# Editing an antibody Fv against a DUF1871 family protein

The target is a DUF1871 family protein from Planococcaceae, possibly one domain of it.

Target sequence: MKKVVDKWDPIDLLAMDCPPDEYDPEIRDIVKLLDRTTSADELAAGIRNVFIEWFGEDLTLEKCQLPAIEIWSKTK

Starting Fv, with heavy (H:) and light (L:) chains each numbered sequentially and target residues left unprefixed: VH: QVQLQQSGAEVKKPGESLKISCKGSGYTFTYYFIGWVRQMPGKGLEWMGIINLSSGATRYSPSFQGQVTISADKSISTAYMQWSSLKASDTAMYYCARTDSYYMFRFRPKDDGEGEIWGQGTMVTVSS VL: DIQMTQSPSTLSASVGDRVTITCRASQSIYKNLAWYQQKPGKAPKLLIYQASSLESGVPSRFSGSESGTEFTLTISSLQPDDFATYYCQQNSKWTRTFGQGTKLEIK

Folding the sequences together gives this model.
Amino acid sequence: MKKVVDKWDPIDLLAMDCPPDEYDPEIRDIVKLLDRTTSADELAAGIRNVFIEWFGEDLTLEKCQLPAIEIWSKTK
Amino acid sequence: QVQLQQSGAEVKKPGESLKISCKGSGYTFTYYFIGWVRQMPGKGLEWMGIINLSSGATRYSPSFQGQVTISADKSISTAYMQWSSLKASDTAMYYCARTDSYYMFRFRPKDDGEGEIWGQGTMVTVSS
Amino acid sequence: DIQMTQSPSTLSASVGDRVTITCRASQSIYKNLAWYQQKPGKAPKLLIYQASSLESGVPSRFSGSESGTEFTLTISSLQPDDFATYYCQQNSKWTRTFGQGTKLEIK
């Protein structure tokens, strides 16, 4: 999961050389919601809400779909 | 006390080079960045760009990309703005600011509680 | 590039008045908007961040709100110290954009 979120870098935190653990709070919250998530589409909505909560940034559902699919396929 | 101290006012001619400075004190380099803002006489504020003082990573506003160079010397907690060839239209007040960390919205154990801090400004006058 | 359209350019009001200043973003910026106050000869001062959150030490008569891409700064009861120019700023991107400014003149 960390590899997918860090590669995705939707806020450009890592592209601006923020510390490599900068997304760890969001990753922790995504891990927590996975236990209650039943599809990649539901995961995409959950990821969207995690980033709103932490950054006030609405990435939109569309932008969250590809990372959600990748996380879902790797954690099934 | 957290402070940004900018270099003094400059009077220059077109075609001359210039490097102005913004020195931070009273805080450590962690996740704070330095942004630069231009204000032409009688005009509004213009965001020019931002730098991570620790790494030197930068982002420029499209209007300023290629027009100025933002740099840093982290060993002395100083950010710089540099022109290779000044124009009369570069006449302005230039502010540096420790960027607000609201975009990154993270509690840091080392947060000094001061938030966004601005330098006093450097007036640059370019005239024949 | 995100443009911020600020209105009005100049606003005249009396002490005690309720005043509003509006900014409209050219695209969705969610809540990534700040309000600044600038007095002549001084650096700008942050008032409001995240559209509606009050910066520490800022009087409670200042408030911010949003609806879609429209953002409003409200001063509930204007004081003499509030004479200044006000700017909105989007910070949805690493490169920020200011509105044109609103000069608030007190009669």

All structures and binding effects here are computed, not measured.

## Mutant 1

Q: If we make H:Y103->R in CDR-H3, is the starting design predicted to lose grip on the target?

A: No, its predicted grip tightens. The tyrosine rests against I11. In a shifted pose, the arginine forms a salt bridge with E26 and lies against W54 and F55. A long cationic side chain plausibly suits this meeting of acidic and aromatic residues. This mutant becomes the template, the best design so far.

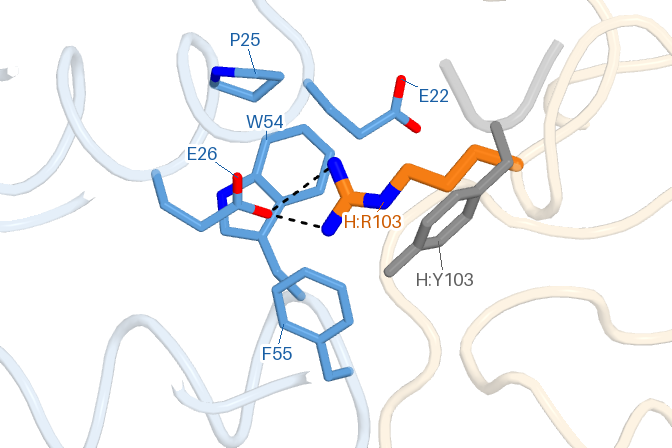
H:Y103->R near E26, W54 and F55, with the old binder laid onto the new pose, the old side chain gray, the new one orange and target residues blue. Throughout, dashed lines are the polar contacts of just the one model drawn; a bond that most other predictions lack is treated as absent in the text.

## Mutant 2

Q: After L:S92->A in CDR-L3, is the binder expected to bind more or less avidly?

A: Less avidly, the model suggests. The serine touches F55 and hydrogen-bonds to its backbone. Alanine lacks the hydroxyl, and the mutant cannot be placed reliably, so a polar group may matter here. The template stays.

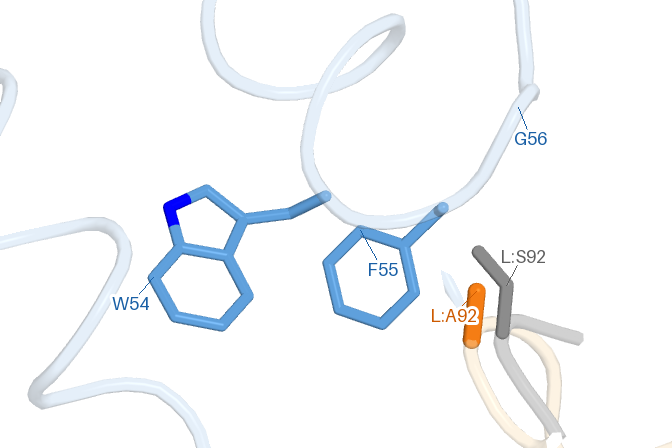
L:S92->A near W54, F55 and G56, laid onto the template's pose.

## Mutant 3

Q: If we swap in H:R106->Y in CDR-H3, does the modelled hold change?

A: Yes, it is predicted to weaken greatly. The arginine forms a salt bridge with E22, hydrogen-bonds to the backbone of D21 and E22, and leans on P25. With tyrosine, no dependable pose emerges. A neutral ring is probably a poor substitute for a flexible cation on this acidic stretch. We keep the arginine.

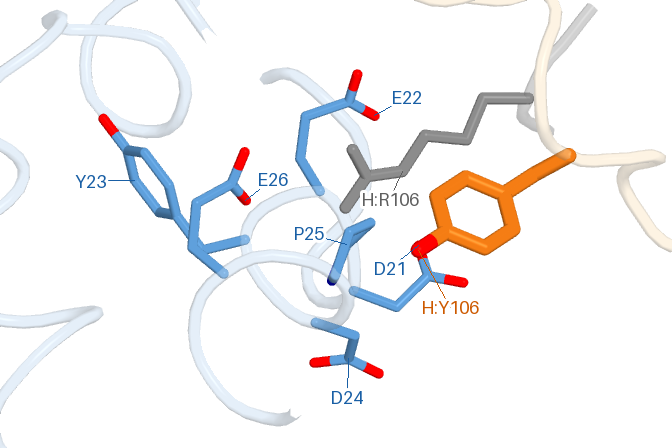
H:R106->Y beside the target stretch from D21 to E26.

## Mutant 4

Q: What is the predicted binding outcome of H:N52->K in CDR-H2?

A: A large reduction. The asparagine hydrogen-bonds to the backbone of M16, and with lysine the pose becomes uncertain. Although D17 is nearby, adding a positive charge does not help, perhaps because the backbone contact calls for a short, neutral amide. The edit is dropped.

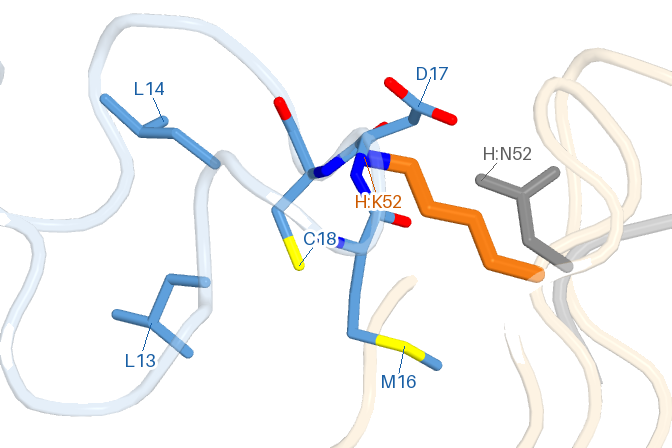
H:N52->K near M16, D17 and C18, laid onto the template's pose.

## Mutant 5

Q: How do H:A57->L in CDR-H2, with H:R106->N and H:F107->Y in CDR-H3, alter the computed interaction?

A: The predicted interaction is greatly diminished. In the template, H:A57 sits against M16, H:R106 anchors E22, and H:F107 has no lasting target contact. The mutant has no trustworthy pose. Losing the arginine's charge is a likely contributor, though leucine might also crowd M16, and we cannot separate the three edits. None is kept.

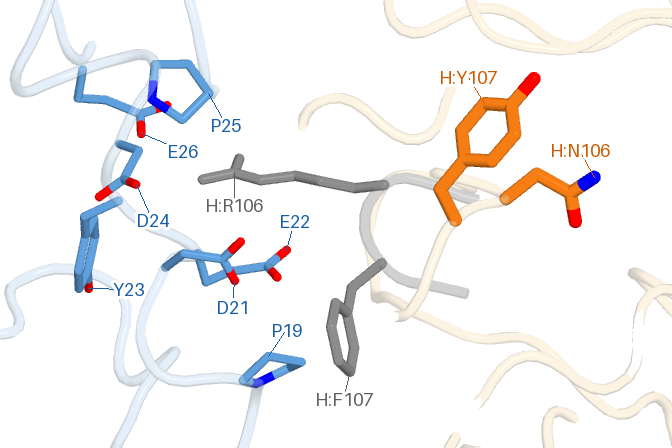
H:R106->N and H:F107->Y near D21, E22 and P25, laid onto the template's pose.

## Mutant 6

Q: With H:N52->D and H:A57->G, both in CDR-H2, would the binder be expected to lose grip?

A: Yes, its predicted grip loosens sharply, and the model cannot settle on a pose. Both original residues meet M16, the asparagine through a backbone hydrogen bond and the alanine through its methyl group. Aspartate removes a hydrogen-bond donor and glycine removes the methyl, so either could be responsible. The template stands.

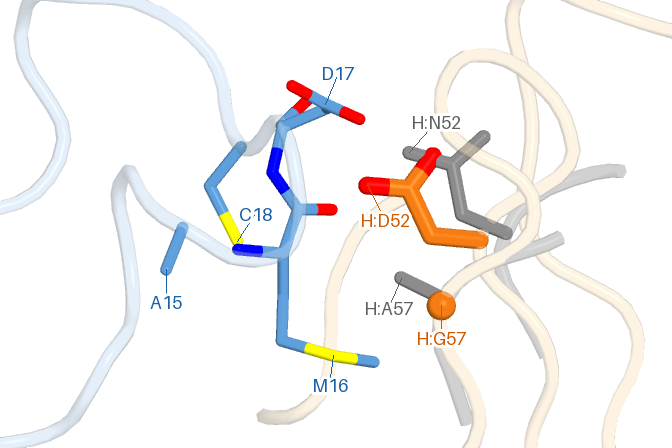
H:N52->D and H:A57->G near M16 and D17, laid onto the template's pose.

## Mutant 7

Q: After H:F107->W in CDR-H3, is modelled binding more or less avid?

A: Less avid, it seems. The phenylalanine has no persistent contact to lose, yet the bulkier tryptophan leaves the binder's placement in doubt. The contacts do not explain this, and the edit is set aside.

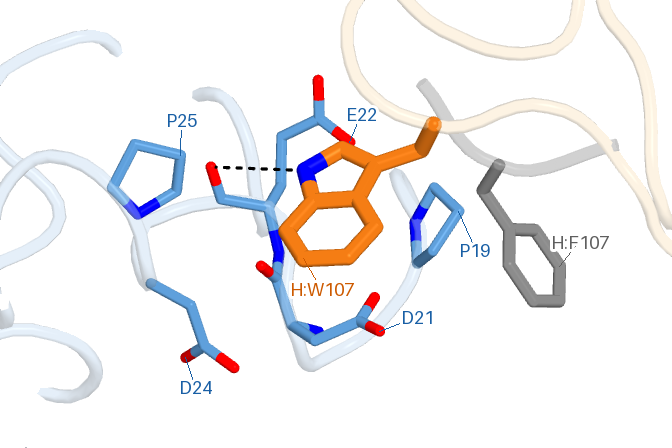
H:F107->W near P19, D21 and E22.

## Mutant 8

Q: If we swap in H:R106->H and H:F107->M in CDR-H3, plus L:W94->V in CDR-L3, does the predicted hold differ?

A: Yes, the binder is expected to hold far more weakly, and no clear pose is found. Histidine is shorter than the arginine that pairs with E22, and mostly neutral. L:W94 hydrogen-bonds to the I11 backbone and covers L13, M16 and C18, which a small valine could hardly match. H:F107 has no regular partner. Blame cannot be divided, and all three edits are discarded.

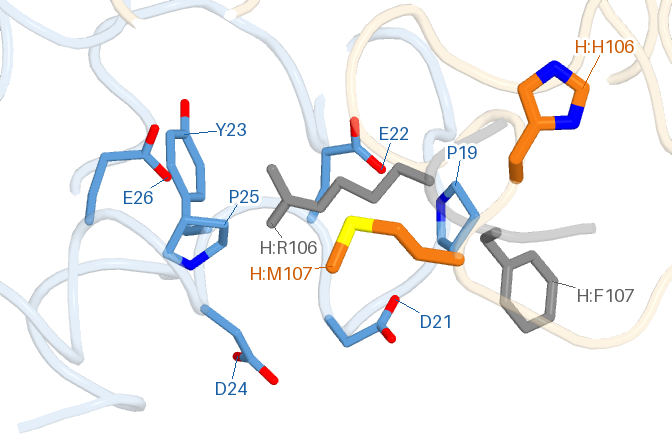
H:R106->H and H:F107->M near D21, E22 and P25, laid onto the template's pose.

## Mutant 9

Q: What is the computed binding outcome of H:N52->D alone?

A: A large predicted reduction, with no reliable pose, so this edit is damaging even without the glycine of mutant 6. Aspartate is about the size of asparagine, but it cannot donate a hydrogen bond to the M16 backbone and may repel D17. Together with the lysine result, this suggests a need for a compact, neutral donor. Asparagine stays.

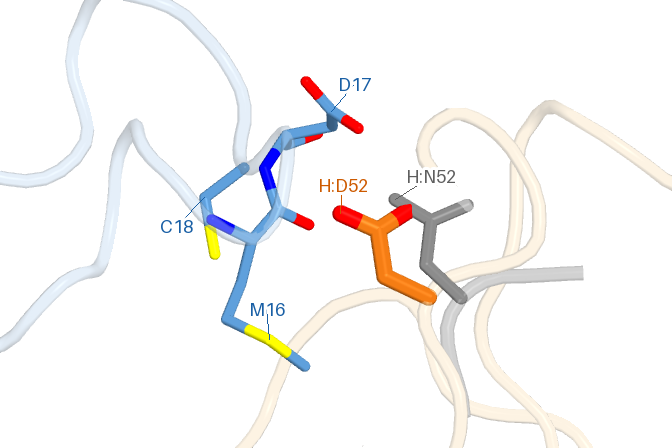
H:N52->D near M16, D17 and C18, laid onto the template's pose.

## Mutant 10

Q: How does H:F107->G alter the modelled interaction?

A: The predicted interaction is diminished, and the pose is again uncertain. Enlarging and removing this side chain both hurt, although it makes no sustained contact. It may influence the shape of CDR-H3, but the contacts cannot tell us. The template is unchanged.

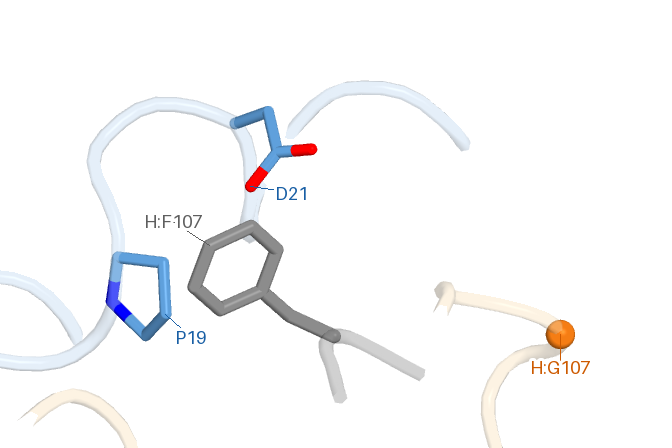
H:F107->G near P19 and D21, laid onto the template's pose.

## Mutant 11

Q: If we make L:N32->T in CDR-L1 and L:S92->Q in CDR-L3, is the binder predicted to lose grip?

A: No, its predicted grip tightens. L:N32 hydrogen-bonds to the W54 backbone, whereas threonine only grazes F55 and G56. Glutamine gives up the serine's bond to F55 and reaches E57, remaining polar, unlike the alanine of mutant 2. Elsewhere, H:F105 gains contact with I11 and H:R106 loses some packing against E22. The gain belongs to the pair, which enters the template.

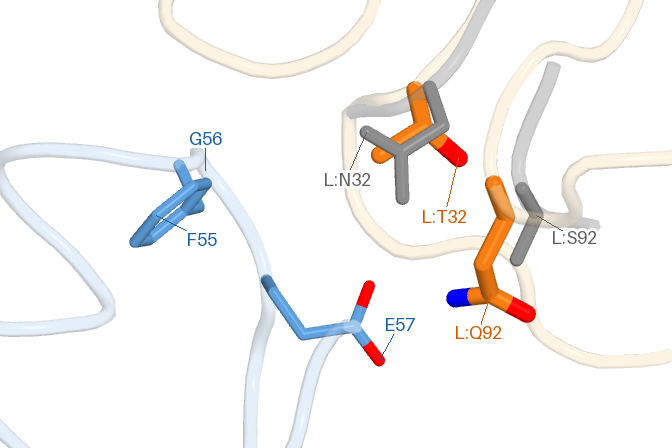
L:S92->Q and L:N32->T near F55, G56 and E57, with the old binder laid onto the new pose.

## Mutant 12

Q: After H:F107->Q, is the binder expected to bind more or less avidly?

A: More avidly, by the prediction. In the current template, H:F107 touches G56 and shares a backbone hydrogen bond with W54, while glutamine merely brushes F55. The gains appear elsewhere: H:I50 and H:F105 meet M16, and H:S101 meets C18. Meanwhile H:F105 leaves F55, and H:R106 loses its E22 salt bridge and W54 contact. Glutamine may let the loop settle differently, though tryptophan and glycine were tried on an earlier template, which limits comparison. The edit is carried forward.

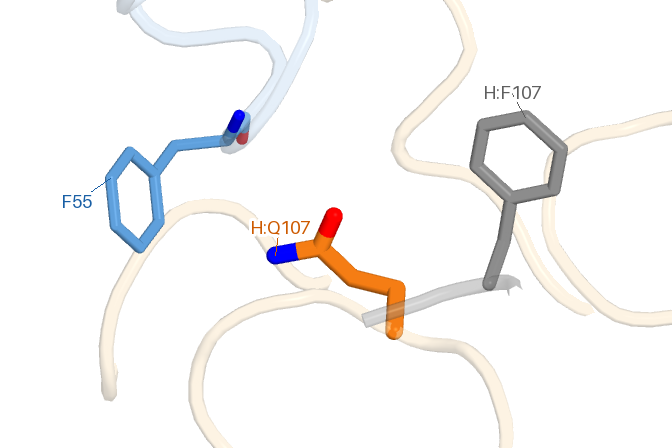
H:F107->Q near F55, with the old binder laid onto the new pose.

## Mutant 13

Q: If we swap in H:Y31->F in CDR-H1, H:S101->V in CDR-H3 and L:K93->R in CDR-L3, does the modelled hold change?

A: Yes, it is predicted to slip. H:F31 keeps the tyrosine's contact with P19 but not C18. H:V101 touches E22 but loses the serine's hydrogen bond to it and its contact with C18. L:R93 trades the lysine's contacts with I11 and D12 for a salt bridge to E57. H:R106 regains its E22 bridge, but H:I50 leaves M16, and H:F105 moves from M16 and C18 to F55. Thinner coverage of M16 and C18 may outweigh the added charge pairs. The template stays.

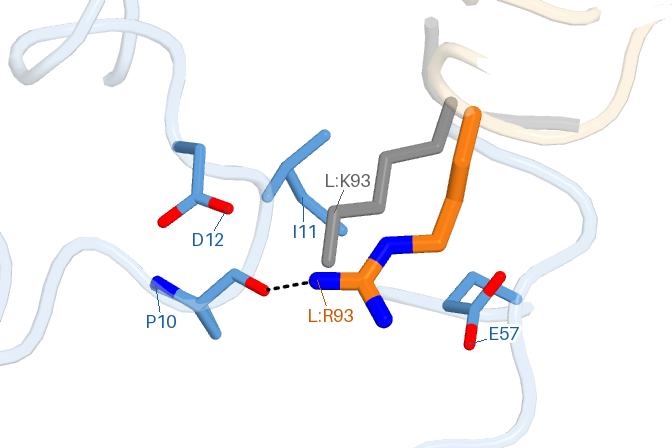
L:K93->R near P10, I11, D12 and E57.

## Mutant 14

Q: What is the predicted binding outcome of H:S54->N in CDR-H2, H:M104->Y in CDR-H3 and L:K93->R together?

A: An improvement. Neither heavy-chain position engages the target consistently, before or after. Where lysine simply lies against I11 and D12, L:R93 keeps I11, hydrogen-bonds to the P10 backbone and forms salt bridges with D12 and E57. H:Y102 and H:R106 gain bonds to E22, while H:R59 and L:W94 lose theirs to D12. Arginine's broad charged tip seems suited to spanning two acidic loops, but it also appears in mutant 13, so it cannot take sole credit. All three edits join the template.

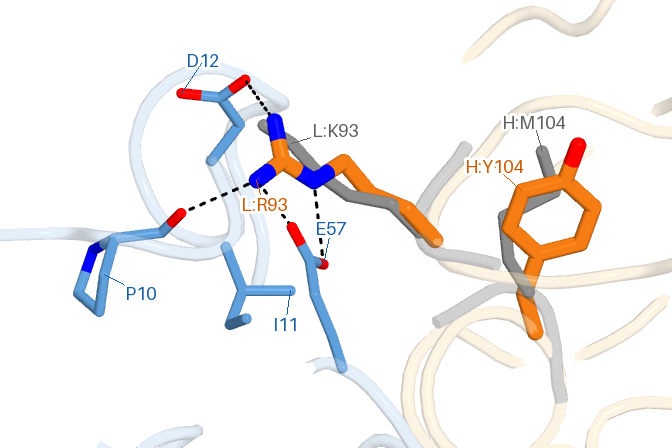
L:K93->R and H:M104->Y, with P10, I11, D12 and E57 drawn.

## Mutant 15

Q: How do H:F105->S and H:R108->G in CDR-H3, with L:R93->K, alter the computed interaction?

A: The predicted interaction is greatly diminished, and the pose shifts. H:F105 covers L13, M16 and C18, whereas serine hydrogen-bonds to the W54 backbone instead. H:R108 rests on W54 and bonds to the backbone of E53 and W54, and glycine keeps none of this. L:K93 retains I11 and E57 but loses P10 and D12. H:R59 recovers its D12 salt bridge, which probably cannot offset so much lost contact. No single edit is isolated, and none is kept.

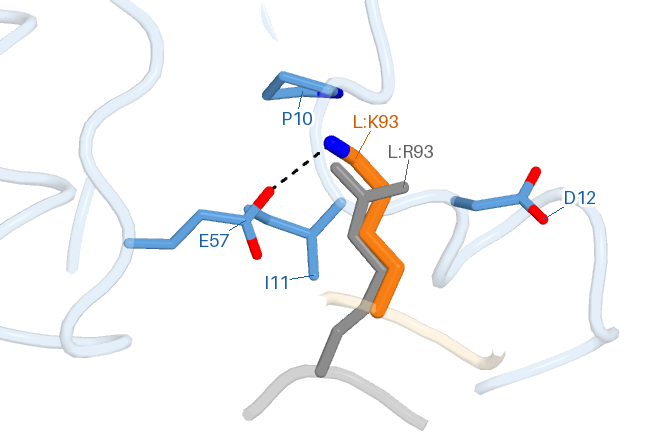
L:R93->K near P10, I11, D12 and E57.

## The resulting design

The best design is mutant 14, predicted to bind far better than the start and with a confidently modelled interface. It carries H:S54->N, H:Y103->R, H:M104->Y, H:F107->Q, L:N32->T, L:S92->Q and L:K93->R.

Final sequence: VH: QVQLQQSGAEVKKPGESLKISCKGSGYTFTYYFIGWVRQMPGKGLEWMGIINLNSGATRYSPSFQGQVTISADKSISTAYMQWSSLKASDTAMYYCARTDSYRYFRQRPKDDGEGEIWGQGTMVTVSS VL: DIQMTQSPSTLSASVGDRVTITCRASQSIYKTLAWYQQKPGKAPKLLIYQASSLESGVPSRFSGSESGTEFTLTISSLQPDDFATYYCQQNQRWTRTFGQGTKLEIK

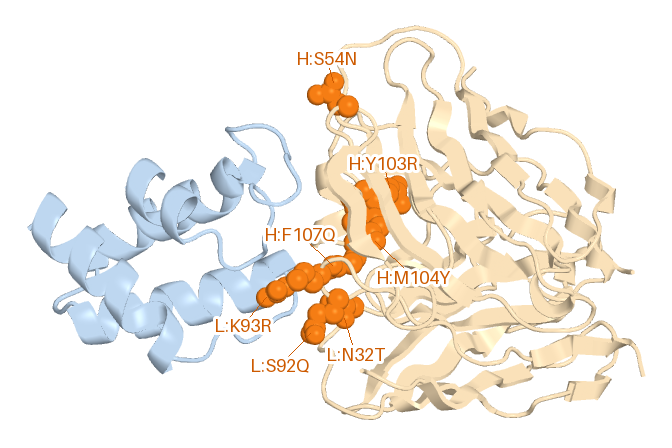
The final complex, with the target pale blue, the binder pale orange and side chains that differ from the start as orange spheres.

## What the target wants

The predictions favor hydrophobic cover for the loop bearing L13, M16 and C18, supplied by H:F105, H:F33, H:Y31 and H:A57. Beside it, they favor a short, neutral amide at H:N52 for the backbone of M16 and D17, with H:S55 bonding to D17.

They also favor well-placed arginines: H:R106 for E22 and E26, L:R93 for D12 and E57, and H:R108 for the backbone of E53 and W54. L:Y30, L:T32 and a polar L:Q92 gather around G56. H:R103 and H:Q107 each help when introduced, yet neither is among the final contacts, so positions outside the final interface also deserve testing.

The predictions argue against lysine or aspartate at H:N52, replacing H:R106 with a neutral residue, alanine at light-chain position 92, and tryptophan or glycine at heavy-chain position 107. Shrinking H:F105, H:R108 or L:W94 also looks risky, although those edits appear only in combinations.